The target was a DUF6471 domain-containing protein from Burkholderiales. Its site combined a largely hydrophobic helical surface with a strand edge open to backbone pairing.

Target sequence: MNPRQFYEARAKSIVKEVRETKDISYKELARRLEATGVTVDVQVLINRINQGKFSFAFALQLLAVMGVEHLEIPQQQAPLKAPGAKKLAR

Starting minibinder, 92 residues: PTAVEKDLRKQLSALMDFMNDAAAAPDGKVTFDIPKASAEELKKAGNIIHNMFLGPYEEYEGYELFIGIDPDYADFFSEEELKELLAKKAKQ

The predicted pose of the binder on its target:
Amino acid sequence: MNPRQFYEARAKSIVKEVRETKDISYKELARRLEATGVTVDVQVLINRINQGKFSFAFALQLLAVMGVEHLEIPQQQAPLKAPGAKKLAR
Amino acid sequence: PTAVEKDLRKQLSALMDFMNDAAAAPDGKVTFDIPKASAEELKKAGNIIHNMFLGPYEEYEGYELFIGIDPDYADFFSEEELKELLAKKAKQ
């Protein structure tokens, strides 16, 4: 697994774990987003979360509407290396 | 910068240090606090932070944040918007 795939899988896992723990359906999540002015089709929302390729801005909006104030992020070593380090060699 | 942007920058800097140095957190955890702000302020702050990382990483291909945000940004910017952003950077 390359670093990009690792972080995409991690982002997906974090968002899915919060949704499942709080028992929030995708329909309810889309409804909460709409109430804050963020319009997204339910199927598009499902696809974004399952792919883990949502933006940082969207991730913040998702976590906020799910009522997350404090998120614990456990350490998990990237398969190759930490973000940013590989680019300096070019 | 807004208070939300400043808070997110500080927390992401700490998270990046945590991800880059596996020994930096003996318990293996870091806390990330979601700012209390409107959806619009979160979007603005998040977009600014993405553009900041994209800007410094013009020298880098593909920078992955802890949440798995891909710098190629198919879901964040349209292809046209990203091309436009990179073209503006190239003219500086």
């Amino acid at each position: 697994m390359n670093p990009r795939q690792f972080y995409e899988a991690r982002a997906k896992s974090i968002v899915k774990e919060v949704r499942e723990t709080k028992d929030i359906s995708y329909k309810e999540l889309a409804r909460r987003l709409e109430a804050t002015g963020v319009t997204v089709d339910v199927q598009v929302l499902i696809n974004r979360i399952n792919q883990g390729k949502f933006s940082f801005a969207f991730a913040l909006q998702l976590l906020a509407v799910m009522g997350v104030e404090h998120l614990e992020i456990p350490q998990q070593q990237a398969p190759l290396k930490a973000p940013g380090a590989k680019k300096l060699a070019r | 910068p807004t208070a939300v942007e400043k808070d997110l920058r500080k927390q992401l800097s700490a998270l990046m240090d945590f991800m880059n140095d596996a020994a930096a957190a003996p318990d293996g955890k870091v806390t990330f606090d979601i700012p209390k702000a409107s959806a619009e302020e979160l979007k603005k702050a998040g977009n600014i932070i993405h553009n900041m990382f994209l800007g410094p990483y013009e020298e880098y291909e593909g920078y992955e944040l802890f949440i798995g945000i891909d710098p190629d940004y198919a879901d964040f910017f349209s292809e046209e918007e990203l091309k436009e952003l990179l073209a503006k950077k190239a003219k500086q």

All structures and binding effects described here were computed, and none was measured. Each round mutated the baseline, the best binder so far, and its mutations were carried forward only where stated.

Round 1 tried Leu42Phe/Gly68Asp, and computed binding went down sharply. Binder Leu42, in helix 2, had rested against target Leu60 and Gln61, while loop residue Gly68 only grazed target Tyr7. The variant could not be placed reliably, leaving the cause open.

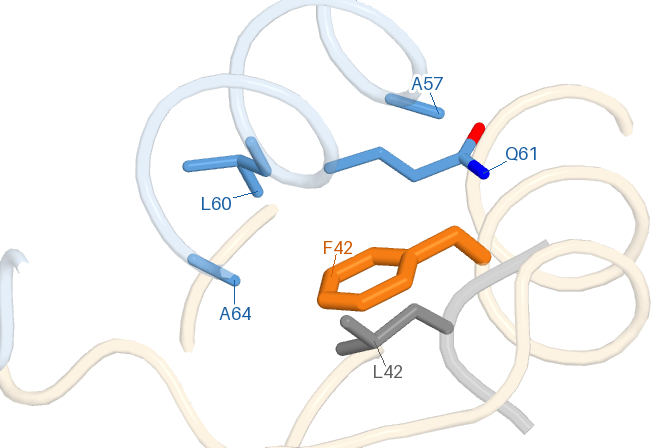
Leu42Phe is shown with the old side chain gray, the new one orange, and target Ala57, Leu60, Gln61 and Ala64 blue. Throughout, dashed lines are the polar contacts of just the one model drawn; the text follows the consensus of the predictions, so the two can differ.

Asn20Leu/Tyr60Phe, in round 2, was inferior by the score. Both mutations removed polar groups from binder helices, and the pose became uncertain. Neither original residue had much contact with the target, so the contacts did not explain the loss.

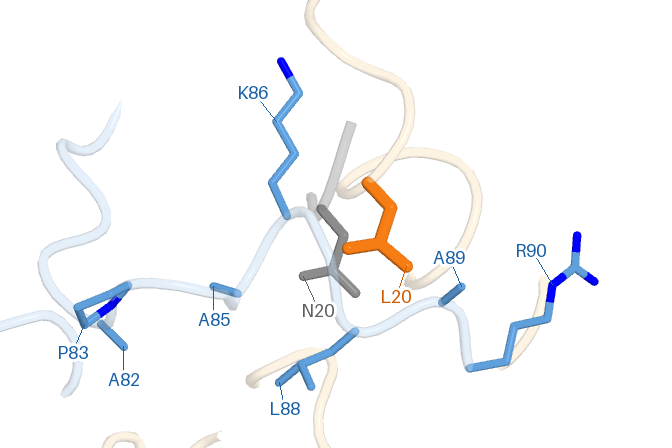
Asn20Leu is shown with target Ala82, Pro83 and Lys86.

In round 3, Lys36His/Gly62Tyr was computed to be strongly unfavorable. Binder loop residue Lys36 had formed a salt bridge with target Glu69, whereas Gly62 had no lasting partner. Lost charge or added bulk may have hurt, but no dependable pose emerged to tell.

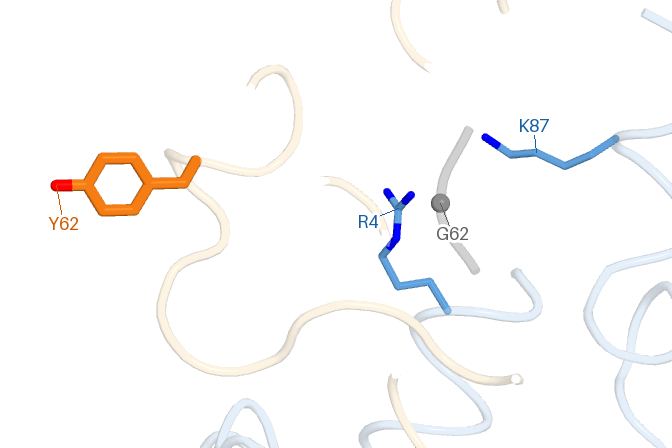
Gly62Tyr is overlaid on the earlier pose, with target Arg4 and Lys87.

Round 4 introduced Ala22Pro/Gly68Tyr/Phe76Glu, and the modelled interface improved greatly, making this the baseline. The binder shifted, and its Tyr68 lay against target Ile46 and Asn50. In helix 4, where Phe76 had lacked a stable contact, Glu76 formed a salt bridge with target Arg19 and hydrogen bonds to the backbone of target Tyr26 and Lys27, a polar setting suited to a carboxylate. Binder Pro22 remained peripheral, although no mutation's share was isolated.

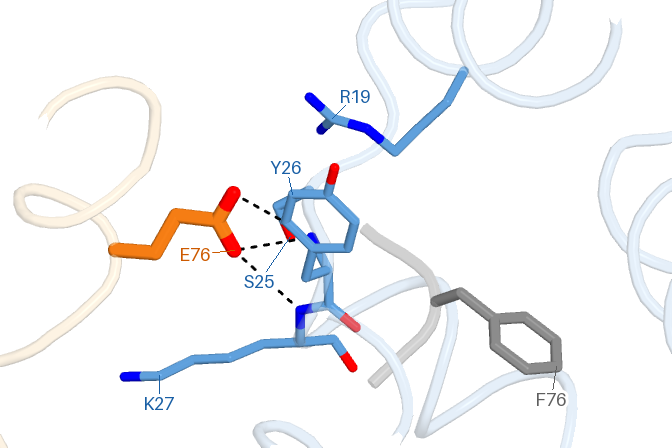
Phe76Glu is shown in the new pose with target Arg19, Ser25, Tyr26 and Lys27.

With Phe53Trp/Phe66Trp in round 5, the design was less likely to bind, by the model. Both phenylalanines had touched the target lightly, and neither tryptophan held a contact. The pose moved and binder Leu15 and Met16 left target Phe6, suggesting that the larger rings disturbed the fit indirectly.

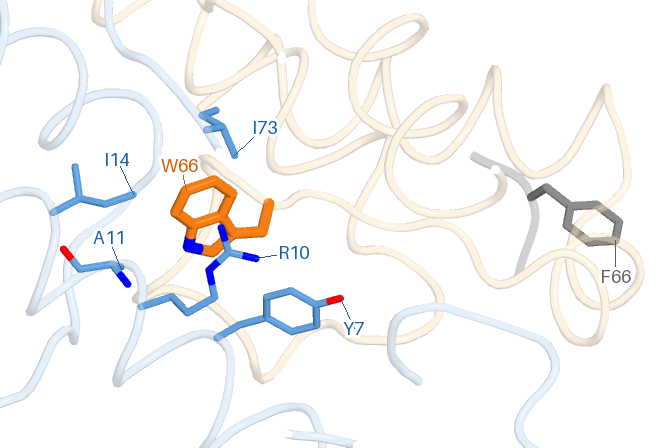
Phe66Trp is shown in the new pose with target Tyr7, Arg10 and Ile14.

Leu54Phe/Ile67Gln left computed binding about level in round 6. Binder position 54 kept target Pro3 and Tyr7 but lost Phe56, and position 67 let go of target Gln43. New hydrogen bonds from binder Glu59 to target Ser55 may have compensated.

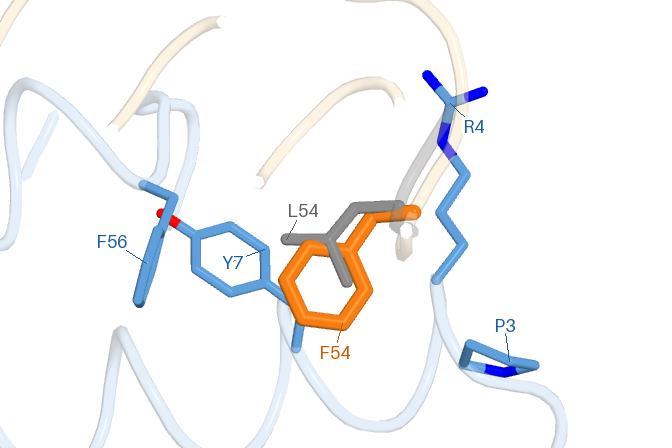
Leu54Phe is shown with target Pro3, Arg4, Tyr7 and Phe56.

Round 7, Leu12Met/Ala39Gln, was superior by the score and became the baseline. In helix 1, flexible Met12 reached target Phe56, which leucine had no longer held. In helix 2, Gln39 kept alanine's backbone hydrogen bond to target Gln61, added another through its amide and extended to target Val38. Longer reach at either position could have supplied the gain.

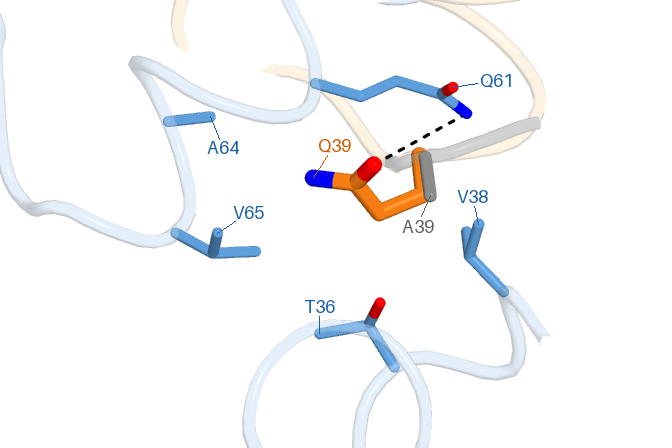
Ala39Gln is shown with target Thr36, Val38 and Gln61.

Round 8 tested Leu8Lys/Tyr73Leu, and the modelled interface deteriorated badly. Binder Leu8 had covered target Phe56 and Leu60, a nonpolar patch probably ill suited to lysine. Binder Tyr73 had leaned on target Tyr26 and hydrogen-bonded to target Arg19, which a leucine side chain could not do. The variant had no trustworthy pose.

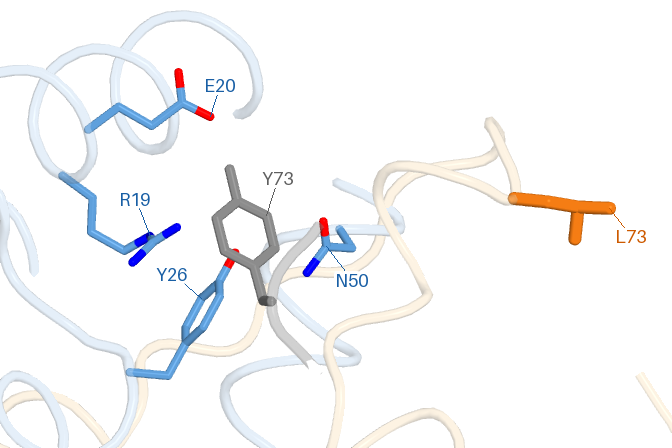
Tyr73Leu is overlaid on the earlier pose, with target Arg19 and Tyr26.

Met19Ile/Lys29Arg/Leu42Met was computed to be unfavorable in round 9. On the binder strand, Arg29 lay against target Pro74 and gave up lysine's salt bridge to target Glu72, despite keeping the charge. Binder position 19 traded target Asn2 and Pro3 for Met1 and Gln75, while position 42 traded target Gln61 for Ala64. Any of these exchanges might have been costly.

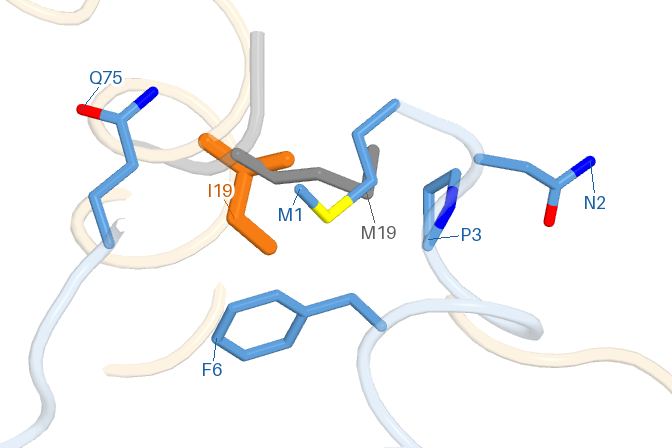
Met19Ile is shown with target Met1, Asn2, Pro3 and Phe6.

In round 10, Phe18Met/Thr31Leu was roughly equivalent by the score. Binder Met18 retained the ring's contacts with target Ile73, Pro74 and Gln75, though not Phe6, and binder Leu31 settled against target Glu72. Gains and losses apparently balanced.

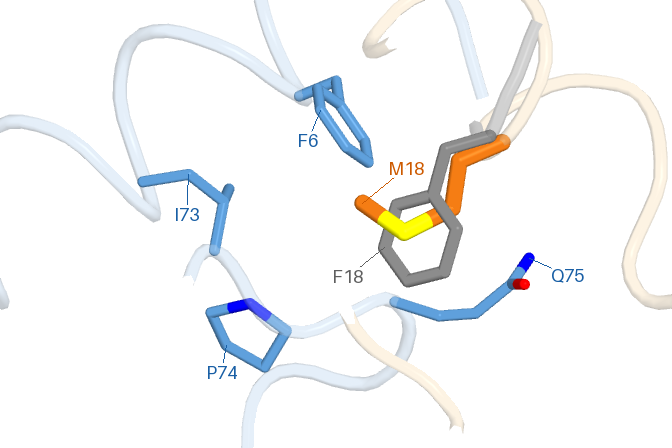
Phe18Met is shown with target Phe6, Ile73, Pro74 and Gln75.

Phe53Asn/Tyr68Leu made the round 11 design far less likely to bind, by the model. Binder Tyr68 had engaged target Asn47 and Asn50, whereas Phe53 only brushed target Pro3. Neither replacement found a steady partner, and the pose shifted. Losing the tyrosine seemed the likelier cause.

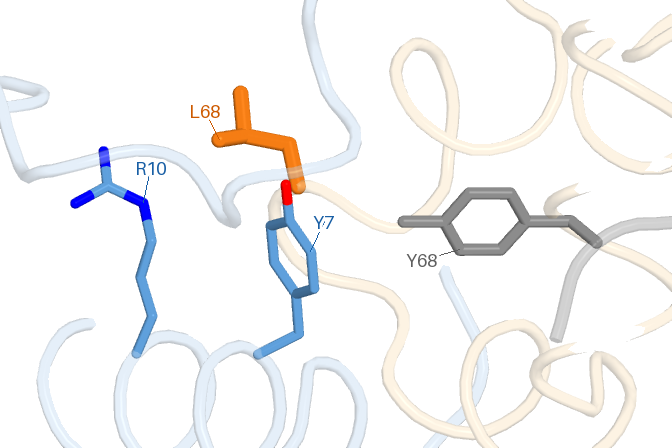
Tyr68Leu is shown in the new pose with target Tyr7 and Arg10.

Round 12 brought Glu64Lys/Phe77Leu, and computed binding went down steeply. Reversing the charge at binder loop position 64 removed a salt bridge with target Arg48 and plausibly introduced repulsion. Binder position 77 also lost its packing against target Lys27, Val42 and Ile46 as the pose moved.

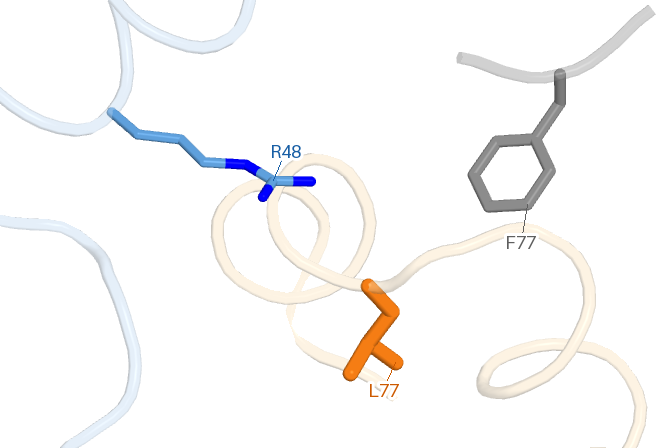
Phe77Leu is shown in the new pose with target Arg48.

Leu15Asn/Val30Leu/Glu81Asp, in round 13, was far inferior by the score. Binder Leu30 preserved backbone pairing with target Ile73, and Asp81 preserved the salt bridge to target Lys27. Polar Asn15, however, hardly reached target Ile73, where leucine had packed, and binder Glu76 lost its bond to the backbone of target Lys27. Both losses may have mattered.

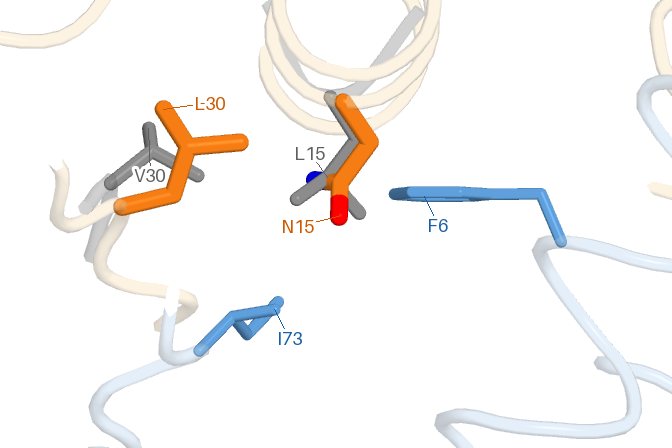
Val30Leu and Leu15Asn are shown with target Phe6 and Ile73.

In round 14, Phe66Glu/Phe77Leu was computed to be favorable and became the baseline. Binder Glu66 simply kept a backbone hydrogen bond to target Asn47, and Leu77 gave up most of phenylalanine's packing. The benefit may have been indirect, since binder Asp70 gained hydrogen bonds to target Tyr26 and Asn50. Phe77Leu was tolerated here, pointing to Glu64Lys as the likelier problem in round 12.

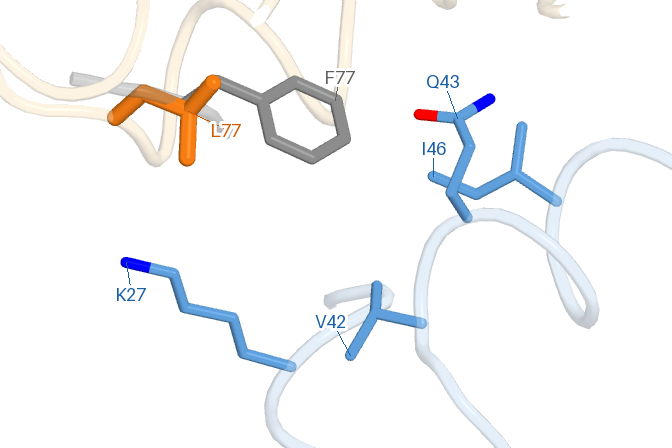
Phe77Leu is shown with target Lys27, Val42, Gln43 and Ile46.

After Asn47Glu/His50Phe in round 15, the modelled interface deteriorated markedly. In binder helix 2, position 47 stayed marginal, while Phe50 still lay against target Phe56 but could not reproduce histidine's hydrogen bond to its backbone. The salt bridge from binder Glu59 to target Arg4 also vanished. New packing apparently did not repay these polar losses.

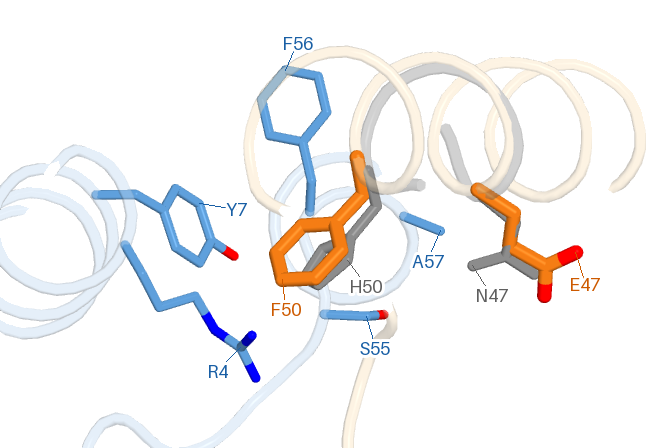
His50Phe and Asn47Glu are shown with target Arg4, Tyr7, Phe56 and Ala57.

Round 16 tried Leu54Ile/Tyr73Arg, and computed binding went down. Binder Tyr73 had nestled among target Tyr26, Lys27, Val42 and Ile46, and arginine held none of them, consistent with a preference for the ring. Binder Ile54 kept target Tyr7 but lost a backbone hydrogen bond to target Arg4.

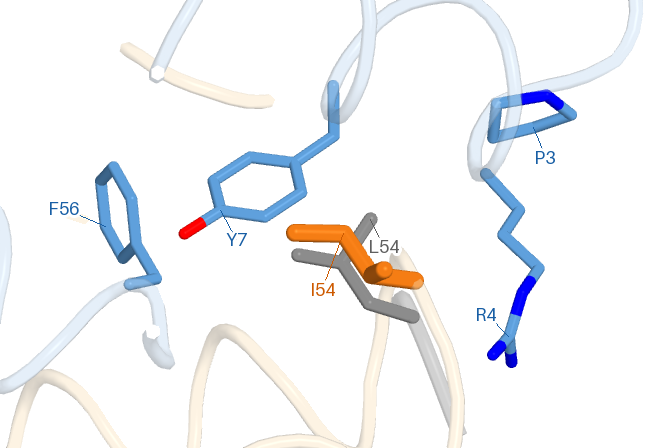
Leu54Ile is shown with target Pro3, Arg4, Tyr7 and Phe56.

Leu8Tyr/Lys29Ala/Leu65Ile was computed to be highly unfavorable in round 17. Bulkier binder Tyr8 kept target Leu60 but lost Phe56, and Ala29 could not form the salt bridge to target Glu72. In the binder loop, Ile65 met target Val44 instead of Asn47, Arg48 and Lys53. The separate costs remained unresolved.

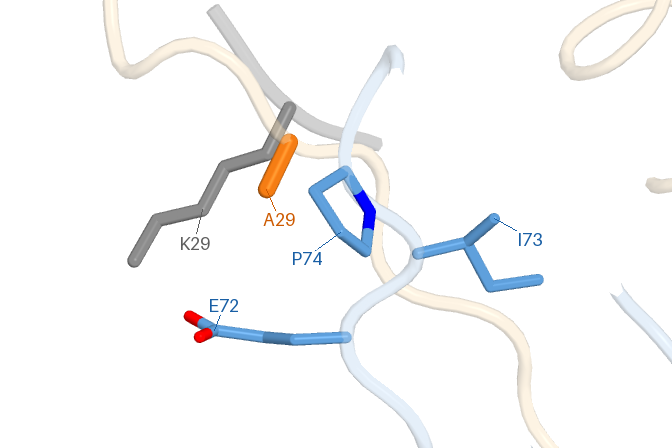
Lys29Ala is shown with target Glu72, Ile73 and Pro74.

The best design overall came from round 14. It carried Leu12Met/Ala22Pro/Ala39Gln/Phe66Glu/Gly68Tyr/Phe76Glu/Phe77Leu and was far superior to the start by the score, with a confidently predicted interface.

Final sequence: PTAVEKDLRKQMSALMDFMNDPAAAPDGKVTFDIPKASQEELKKAGNIIHNMFLGPYEEYEGYELEIYIDPDYADELSEEELKELLAKKAKQ

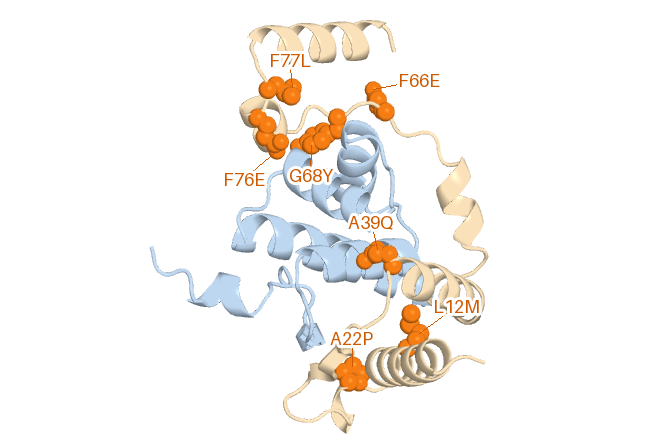
The final complex is shown with the target pale blue, the binder pale orange and side chains that differ from the start as orange spheres.

The predictions favored a binder that covered the target's hydrophobic surface with nonpolar side chains: Leu8, Met12, Phe32 and Leu42 over the patch at target Phe56 and Leu60, Leu15 on target Ile73, and Met16 and Met19 on target Pro3 and Phe6. Binder position 18 accepted phenylalanine or methionine, and positions 30, 32 and 34 paired with the target's backbone.

Around this core, they favored hydrogen-bonding side chains at binder Gln39, His50 and Asp70, tyrosines at 68 and 73, lysine at 29 facing target Glu72, and acidic residues at 76 and 81 near target Arg19 and Lys27. Because mutations came in groups, the changes to avoid were inferences: charge or a large ring at binder position 8, a small polar residue at 15, loss of the hydrogen bond at 50, positive charge at 64, and replacement of Lys29 or either tyrosine.